# An antibody Fv against an Xre/MbcA/ParS-like antitoxin domain

The target is an antitoxin Xre/MbcA/ParS-like toxin-binding domain-containing protein from Pseudomonadota, and the sequence here may be one domain of it. The site consists of a helix, the loop leading into it and a few neighboring residues.

Target sequence: MTSNEDITSLTALVQRMVDESGNPQGFDARAWLDHWLVSAVPALGGRRPLDVLKEPAGLDLLRGVLLNAQSGTFS

Starting Fv: VH: DVQLVESGGGLVQPGGSLRLSCTVSGIDVSYNLFTWVRQAPGKGLEYIGYITPLDSTKYADSVKGRFTISKDTSKNTVYLQMNSLRAEDTAVYYCARYDFDRPAFDLWGQGTLVTVSS VL: DIQMTQSPSTLSASVGDRVTITCQSSQNVYNNNRLSWYQQKPGKAPKLLIYWASTLQSGVPSRFSGSGSGTEFTLTISSLQPDDFATYYCAGYFSINVVTFGQGTKLEIK

Modelled complex:
């Protein structure tokens, strides 16, 4: 599975979470994710999610981090 | 210190094409979101579009289908390819860094003039 | 469609005056405070002055201040200096990545 498929999966997750908890008109889920993927994330010990995605089970870990951050992150 | 320098502007006929460059130093285009903003003579600022760290793009309706934003990370450069140019595309073109966390446009180039004229 | 309207379009004032420029949005900005102000001098690129409605960007003189919330915002220059001749723009953020510029206010010093 390529990193592009993982990015698409995570983008869909972000979009769904925004639709369920708050919906600023014109929100770009892919742009938000692209920024998040290169940011130092405290829940990952300050690592960048893009680096975590390279690890076995990295996608599942990132999905968990996003789901735990639901509502407060997107609204 | 951070610097954005636009180049590639000039005179072009309607229907023509032109590619602008934004050469970036001091920050890495791989980790930053960059925008293009234009300003017609005597007019205000018009947002054109952006490119994200992972190369996704979005465009204003006025340029969608005619303009393409891309980058070359090995040269630390952002590009604006402009096709099917019209007289109303005449403007100074700025590149700017979007600080996603504020948000704000905190870094700007000095601009490059594009004139579309017969 | 989201609209940002600045007033006045042109403002003339003397050195030492207190001046106020307003920016009005057709919708609330994100978190009621995601609005930035820019200064642009002739032939130069815009320069960020204020973000989050009222937070001064590093290096910007303290005579500049911002206030407001929701749909109405002001930029104030407490004692106008010759260097402040410029056009001023607001930018409203309606989500993290949805932004609209105001049309600008030209400040002429006389």
């Amino acid at each position: 599975m390529t990193s592009n498929e993982d990015i698409t999966s995570l983008t869909a997750l972000v979009q769904r979470m925004v639709d369920e908890s708050g919906n600023p008109q014109g929100f770009d889920a892919r742009a938000w994710l692209d920024h998040w993927l290169v940011s130092a994330v405290p829940a990952l010990g300050g690592r960048r999610p893009l680096d975590v995605l390279k690890e076995p089970a990295g996608l599942d870990l990132l999905r968990g981090v996003l789901l735990n951050a639901q509502s407060g992150t997107f609204s | 210190d951070v610097q954005l320098v636009e180049s590639g502007g000039g005179l072009v006929q309607p229907g023509g094409s032109l590619r602008l460059s934004c050469t970036v130093s001091g920050i890495d285009v791989s980790y930053n979101l960059f925008t293009w903003v234009r300003q017609a003579p005597g007019k205000g600022l018009e947002y054109i579009g952006y490119i994200t760290p992972l190369d996704s793009t979005k465009y204003a309706d006025s340029v969608k289908g005619r303009f393409t934003i891309s980058k070359d990370t090995s040269k630390n450069t952002v590009y604006l390819q402009m096709n099917s140019l019209r007289a109303e595309d005449t403007a100074v073109y700025y590149c700017a860094r979007y600080d996603f966390d504020r948000p704000a446009f905190d870094l700007w180039g000095q601009g490059t003039l594009v004139t579309v004229s017969s | 469609d989201i609209q940002m309207t600045q007033s006045p379009s042109t403002l003339s004032a003397s050195v030492g005056d207190r001046v106020t420029i307003t920016c009005q949005s057709s919708q609330n900005v994100y978190n009621n405070n995601r609005l930035s102000w820019y200064q642009q001098k002739p032939g130069k690129a815009p320069k960020l002055l204020i973000y989050w409605a009222s937070t001064l960007q590093s290096g910007v003189p303290s005579r500049f201040s911002g206030s407001g919330s929701g749909t109405e915002f002001t930029l104030t220059i407490s004692s106008l200096q010759p260097d402040d001749f410029a056009t001023y723009y607001c930018a409203g953020y309606f989500s993290i990545n949805v932004v609209t510029f105001g049309q600008g206010t030209k400040l002429e010093i006389k």

Numbering runs sequentially along each chain, without an antibody scheme. All structures and effects on binding described here are inferred by computation, not observed in experiments.

At the start, heavy-chain Y50 hydrogen-bonds to target D28, while heavy-chain T52, P53, L54 and S56 gather around target D34. Heavy-chain Y31 lies against target V38 and R48, and heavy-chain F100 and D101 meet target H35. The light chain reaches target G26, D28 and S75. Each variant is made from, and compared with, the best design so far, called the baseline.

## CDR-L3 and CDR-H2 around target D28

Light-chain S95F, N97K and V98T together are strongly disfavored by the calculation. In the baseline CDR-L3, S95 grazes target Q25, G26 and F27, N97 hydrogen-bonds to the backbone of target D28, and V98 rests on target G26. The variant has no reliable modelled arrangement, so its contacts are unknown and no single change can be blamed. The starting design remains the baseline.

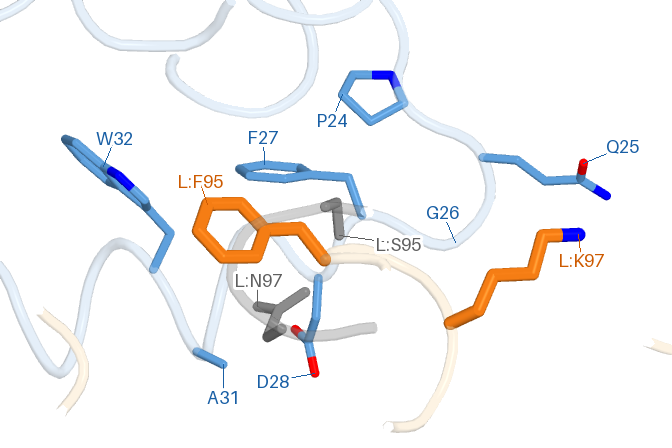
Light-chain S95F and N97K are overlaid on the earlier pose near target Q25 to D28, with old side chains gray, new ones orange and target residues blue. Here and below, any dashes link polar atoms that lie close in one sampled model; the text goes by what most predictions agree on, which may be fewer bonds.

Heavy-chain S56Y is predicted to stabilize the complex and enters the baseline. The serine in CDR-H2 hydrogen-bonds to target D34. Tyrosine gives up that bond, makes one to target D28, and lies against D28, R30 and A31. The likely advantage is that its ring covers surface a serine cannot reach while still offering a hydroxyl to an aspartate.

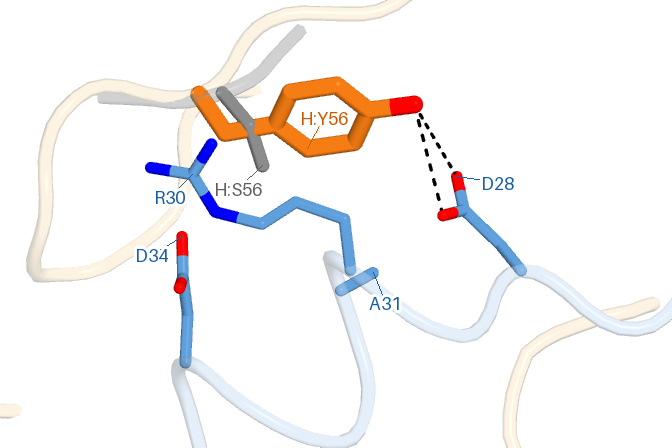
Heavy-chain S56Y is shown with target D28, R30, A31 and D34.

## CDR-L1 and the end of the target chain

Light-chain Y30W leaves predicted stability about the same and is not carried forward. Tyrosine touches target S75 and hydrogen-bonds to its backbone, whereas tryptophan finds no lasting contact. Target D28 also loses its contacts with light-chain N97 and the salt bridge it makes with heavy-chain K58 in the current baseline, while light-chain S95 settles against target G26. The lost contacts may be worth little, or the new one may compensate.

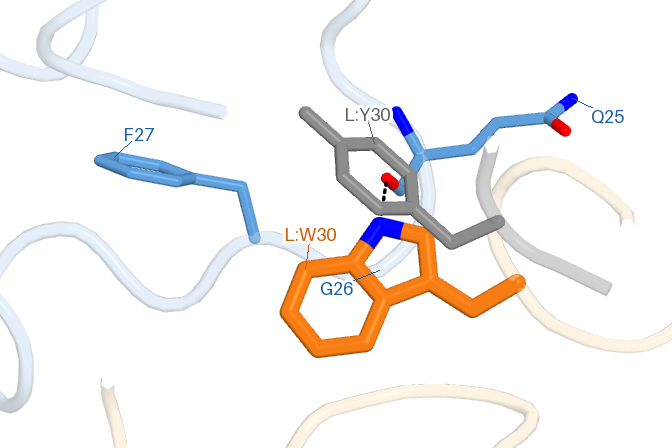
Light-chain Y30W appears near target Q25, G26 and F27, with the old binder overlaid on the new pose.

## CDR-H2 along the target helix

The calculation strongly disfavors heavy-chain L54H. Leucine sits against target I7, D34 and L50, and with histidine the complex cannot be modelled with confidence. Two of those neighbors are aliphatic, so a polar, flat imidazole is plausibly a poor substitute for a branched hydrocarbon. The baseline keeps leucine.

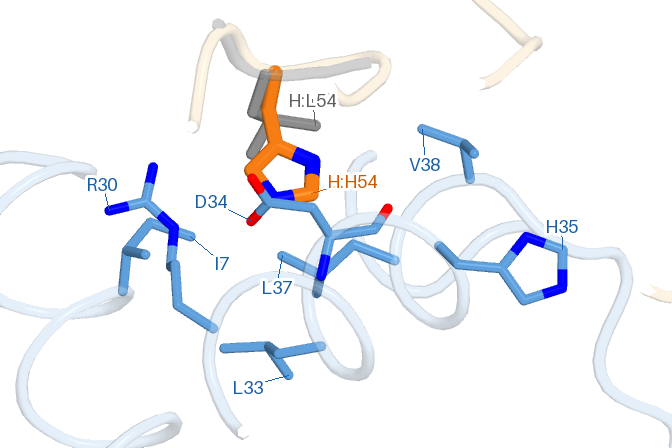
Heavy-chain L54H is overlaid on the earlier pose among target I7, D34, L37 and V38.

Heavy-chain K58Y is predicted to destabilize the complex greatly. Lysine pairs its positive charge with target D28, and tyrosine makes no persistent contact with the target. Losing the salt bridge may contribute, but it also disappears in light-chain Y30W at little cost, so the contacts do not explain the size of this penalty. Lysine stays.

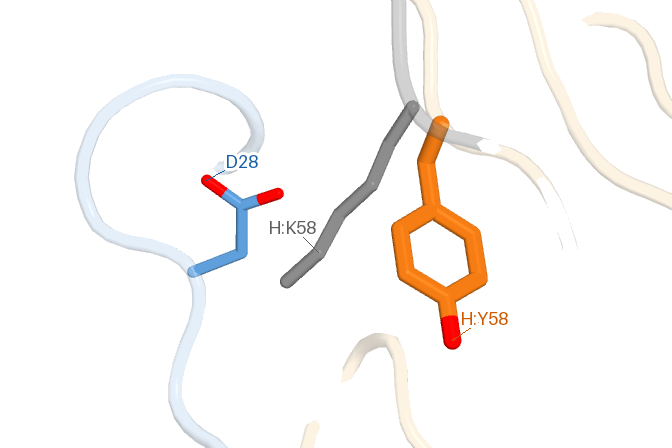
Heavy-chain K58Y is shown beside target D28.

Heavy-chain Y56R is heavily disfavored by the calculation. Of the tyrosine's partners, target D28, R30 and A31, arginine retains only R30, which carries the same charge. The heavy-chain K58 salt bridge and the contacts of light-chain Y30 with target S75 go as well. Although aspartates lie nearby, this position appears to suit a ring with a hydroxyl better than a flexible cation.

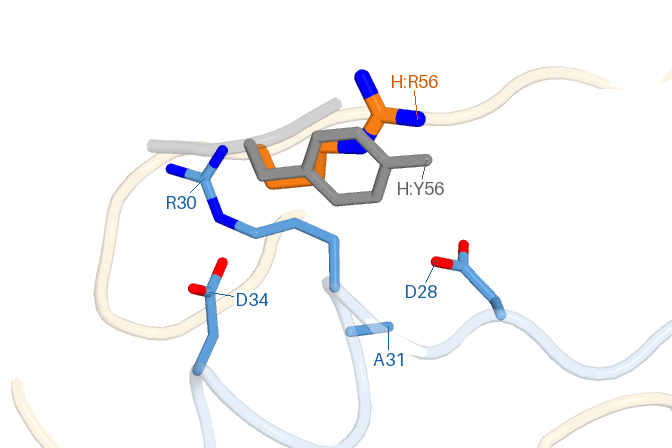
Heavy-chain Y56R is drawn with target D28, R30, A31 and D34.

With heavy-chain P53G, the calculation shows no clear preference, and the baseline is unchanged. Proline rests on target D34 and V38, and glycine keeps neither contact. Neighboring heavy-chain L54 now reaches target L37 and V38, which may make up for the missing ring. The heavy-chain K58 salt bridge, the light-chain N97 hydrogen bond and the packing of light-chain Y30 also lapse without an evident net cost.

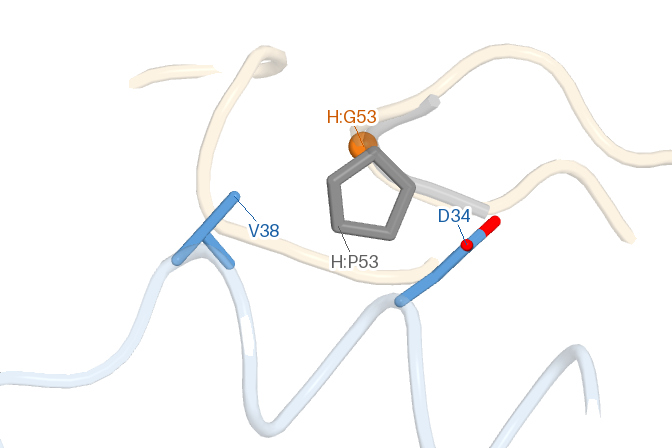
Heavy-chain P53G is shown next to target D34 and V38.

## CDR-H1 at target V38 and R48

Heavy-chain Y31K is predicted to destabilize the complex. Tyrosine lies against target V38 and R48, but lysine only brushes V38, and a new contact between heavy-chain L54 and target L37 does not recover the difference. An aromatic ring can pack with both valine and arginine. Lysine offers less surface and may be repelled by the arginine.

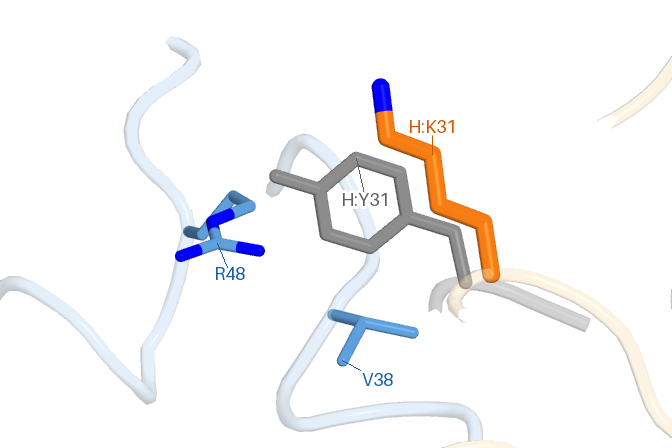
Heavy-chain Y31K appears with target V38 and R48.

## The aspartates D28 and D34 of the target

For light-chain N97E, the predicted destabilization is large. Like asparagine, glutamate touches target D28 and hydrogen-bonds to its backbone, but it also places a negative charge near the D28 carboxylate. Repulsion is the likely cause, and it shows how a change can preserve a hydrogen bond yet fit its surroundings badly.

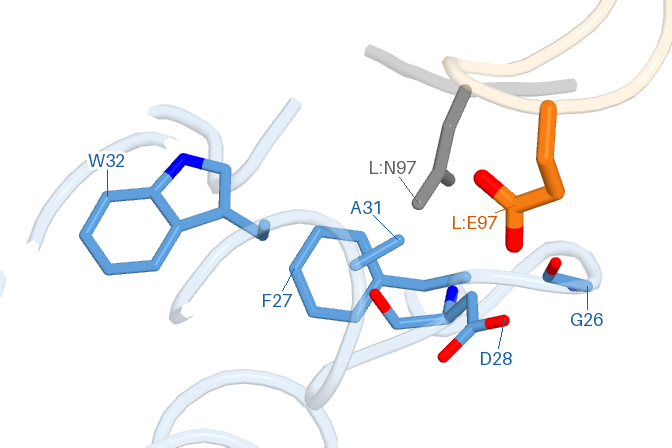
Light-chain N97E is shown with target G26, F27, D28, A31 and W32.

Heavy-chain T52D is strongly disfavored by the calculation. This CDR-H2 threonine nestles against target A31 and D34 and hydrogen-bonds to D34. No dependable structure emerges for the variant. Chemically, aspartate replaces a hydrogen-bond donor with a negative charge beside an acidic residue, which would be expected to cost binding.

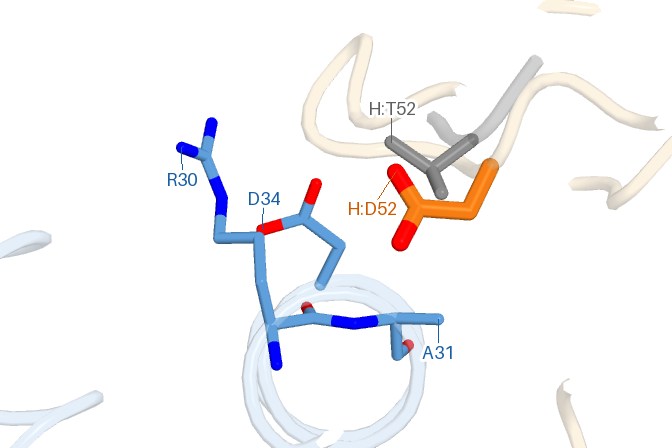
Heavy-chain T52D is overlaid on the earlier pose beside target R30, A31 and D34.

At the same position, heavy-chain T52G is predicted to destabilize the complex sharply. Glycine hardly reaches target D34, and the surrounding contacts shift. The heavy-chain L54 backbone bonds to D34 and heavy-chain Y56 leans on it, but heavy-chain Y50 loses target D28 and A31, and light-chain N97 loses its hydrogen bond. Since glycine adds no charge, repulsion cannot account for both variants here. Threonine probably supplies a fit that also holds its neighbors in place, and it stays in the baseline.

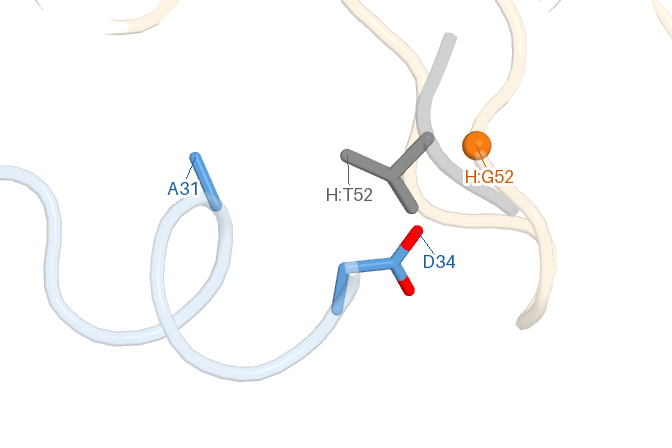
Heavy-chain T52G is drawn with target A31 and D34.

## CDR-H3 and CDR-L3 near target A31 and W32

The calculation disfavors heavy-chain F100I. Phenylalanine in CDR-H3 contacts target W32 and H35, while isoleucine reaches only H35. Heavy-chain L33 gains contact with target H35 and light-chain S95 with target G26, but the heavy-chain K58 salt bridge and the light-chain Y30 contacts with target S75 are lost. A broad ring seems to suit this aromatic patch better than a shorter, branched side chain.

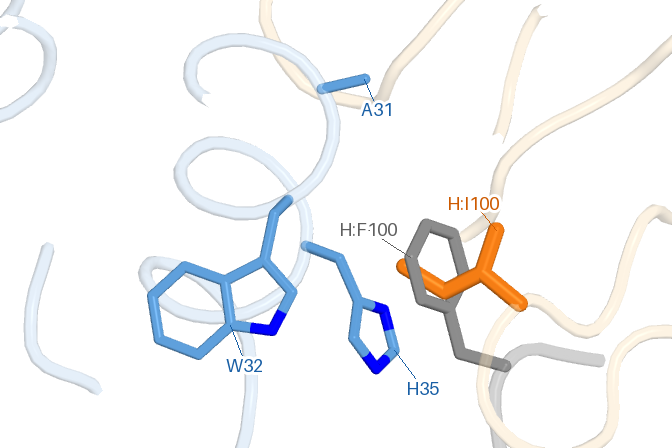
Heavy-chain F100I is shown against target A31, W32 and H35.

Light-chain N97I is favored by the calculation and joins heavy-chain S56Y in the baseline. Isoleucine gives up the hydrogen bond to the backbone of target D28 and only skims target A31. The new contacts arise in CDR-L1, where light-chain Y30 leaves target S75 to lie against target N23 and bond to its backbone, and light-chain N31 also bonds to N23. Light-chain V98 loses target G26. The benefit may therefore be indirect, through a repositioned light chain. Together with N97E, this suggests that avoiding negative charge here matters more than keeping the hydrogen bond.

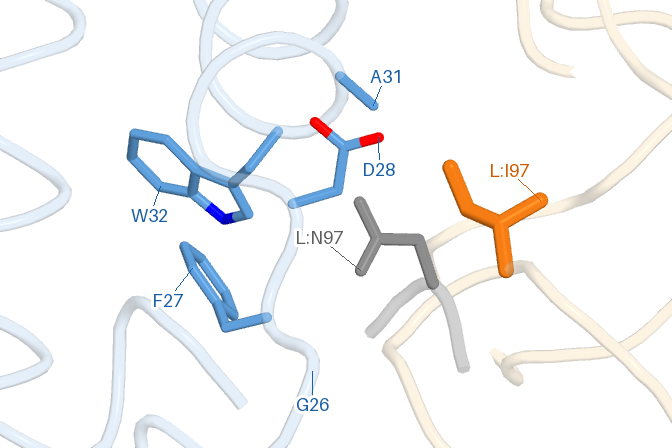
Light-chain N97I appears with target G26, F27, D28, A31 and W32.

## CDR-H2 and the light-chain loops

Combining heavy-chain L54R, Y56K and K58Y is predicted to destabilize the complex severely. In the baseline, L54 contacts target D34 and L50, Y56 covers target D28, R30 and A31, and K58 pairs with D28. The variant cannot be placed reliably on the target. K58Y alone was strongly disfavored on an earlier baseline, but the share of each change here is unknown.

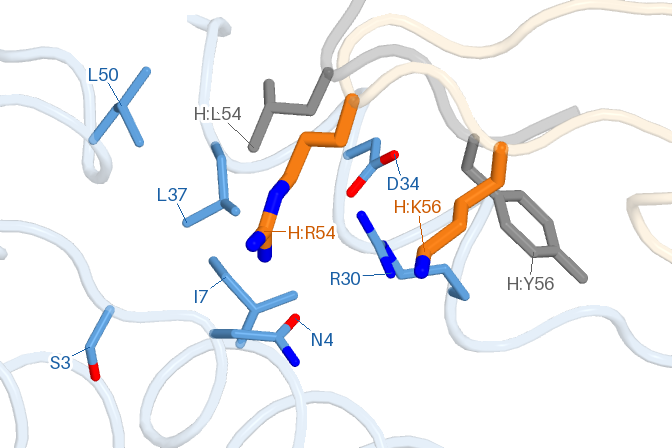
Heavy-chain L54R and Y56K are overlaid on the earlier pose near target I7, R30, D34 and L50.

A variant carrying heavy-chain T52I and L54W with light-chain N31S is strongly disfavored by the calculation. Its binding geometry is uncertain, so only the baseline contacts offer clues. Isoleucine lacks the hydroxyl that bonds to target D34, tryptophan is much bulkier than the leucine beside target L50, and serine may be too short to reach target N23. Any of these could contribute.

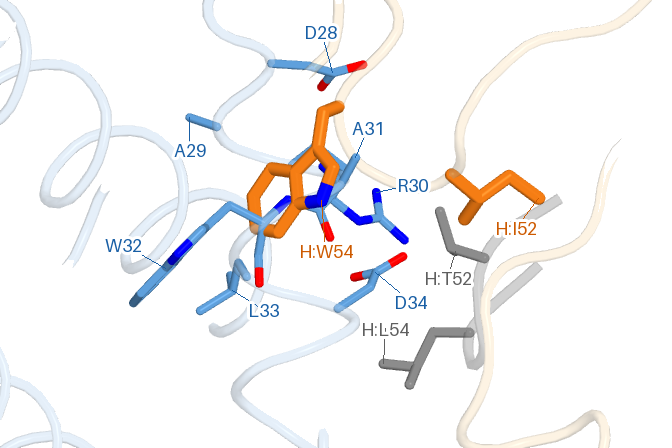
Heavy-chain L54W and T52I are overlaid on the earlier pose along target D28 to D34.

Heavy-chain L54R with light-chain S95N and I97L brings a large predicted destabilization. The replaced residues contact target D34 and L50, target G26 and, faintly, target A31, respectively, and the variant yields no trustworthy pose. Each variant replacing heavy-chain L54 has now fared this way. That fits a preference for leucine, although only L54H isolates the position.

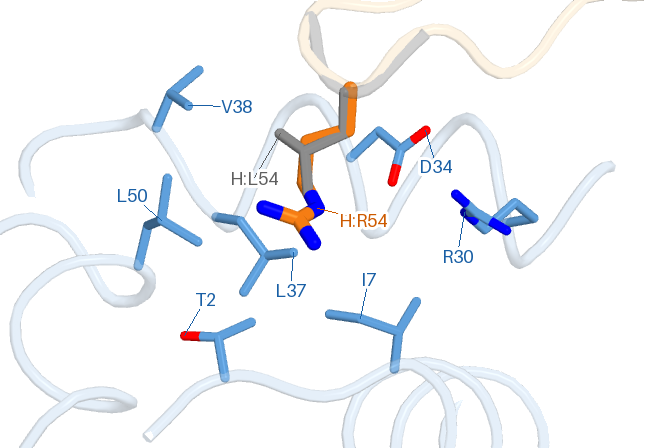
Heavy-chain L54R is shown among target I7, D34, L37, V38 and L50.

Heavy-chain Y56R, made this time on the baseline containing light-chain I97, is again strongly disfavored by the calculation. Arginine keeps target R30 but loses D28 and A31. Light-chain I97 moves against target A31, while light-chain I96 parts from target W32. The losses elsewhere differ between the two Y56R variants, which points to the tyrosine's own contacts as the common cause.

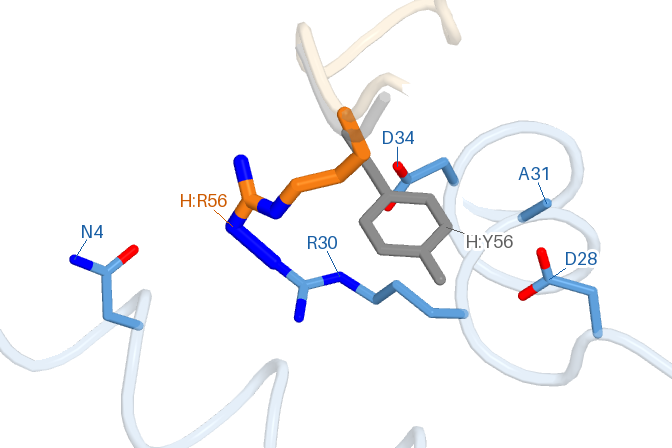
Heavy-chain Y56R is drawn with target N4, D28, R30, A31 and D34.

## CDR-L3 at target F27, with CDR-H3

Heavy-chain R102E with light-chain I96N and V99A is predicted to stabilize the complex, and all three changes are kept. Light-chain I96 contacts target F27 and W32. Asparagine retains F27, trades W32 for S75 and hydrogen-bonds to the backbone of target D28, as light-chain N97 once did. The other two positions have no persistent target contact before or after. Elsewhere, heavy-chain F100 regains target W32 and light-chain Y30 regains target S75, while light-chain R34 loses a bond to the S75 backbone. An amide suits exposed loop backbone, but no variant separates I96N from possible effects of the other changes on charge or loop shape.

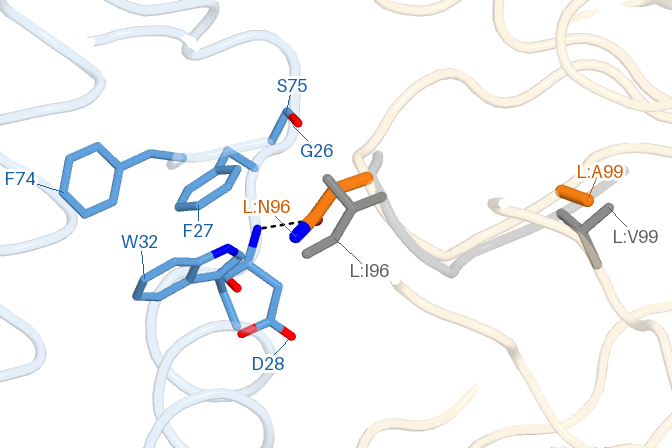
Light-chain I96N and V99A are shown with target G26, F27, D28, W32, F74 and S75.

## The whole interface

The best design carries heavy-chain S56Y and R102E with light-chain I96N, N97I and V99A. The calculation strongly favors it over the start, and its interface is modelled with confidence.

Final Fv: VH: DVQLVESGGGLVQPGGSLRLSCTVSGIDVSYNLFTWVRQAPGKGLEYIGYITPLDYTKYADSVKGRFTISKDTSKNTVYLQMNSLRAEDTAVYYCARYDFDEPAFDLWGQGTLVTVSS VL: DIQMTQSPSTLSASVGDRVTITCQSSQNVYNNNRLSWYQQKPGKAPKLLIYWASTLQSGVPSRFSGSGSGTEFTLTISSLQPDDFATYYCAGYFSNIVATFGQGTKLEIK

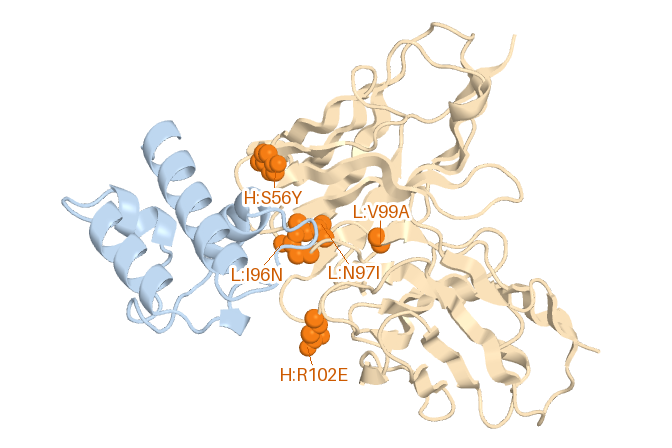
The whole final complex is shown with the target pale blue, the binder pale orange and side chains that differ from the start as orange spheres.

The predictions favor a binder whose CDR-H2 fits closely along the target helix. That means a small hydrogen-bond donor, threonine, at heavy-chain 52 for target D34, leucine at 54 beside target L50, tyrosine at 56 across target D28, R30 and A31, and lysine at 58 near D28. On the flanks, aromatic rings are preferred at heavy-chain 31, against target V38 and R48, and at heavy-chain 100, against target W32 and H35.

In the light chain, the predictions favor isoleucine at 97 and, as part of a combined change, asparagine at 96 facing the backbone of target D28. Heavy-chain 53 and light-chain 30 each tolerate the one replacement tried. The calculations argue against acidic side chains next to target D28 or D34, against removing the side chain at heavy-chain 52, against histidine at heavy-chain 54, and against exchanging the tyrosines at heavy-chain 31 and 56 for positive charges near the target's arginines.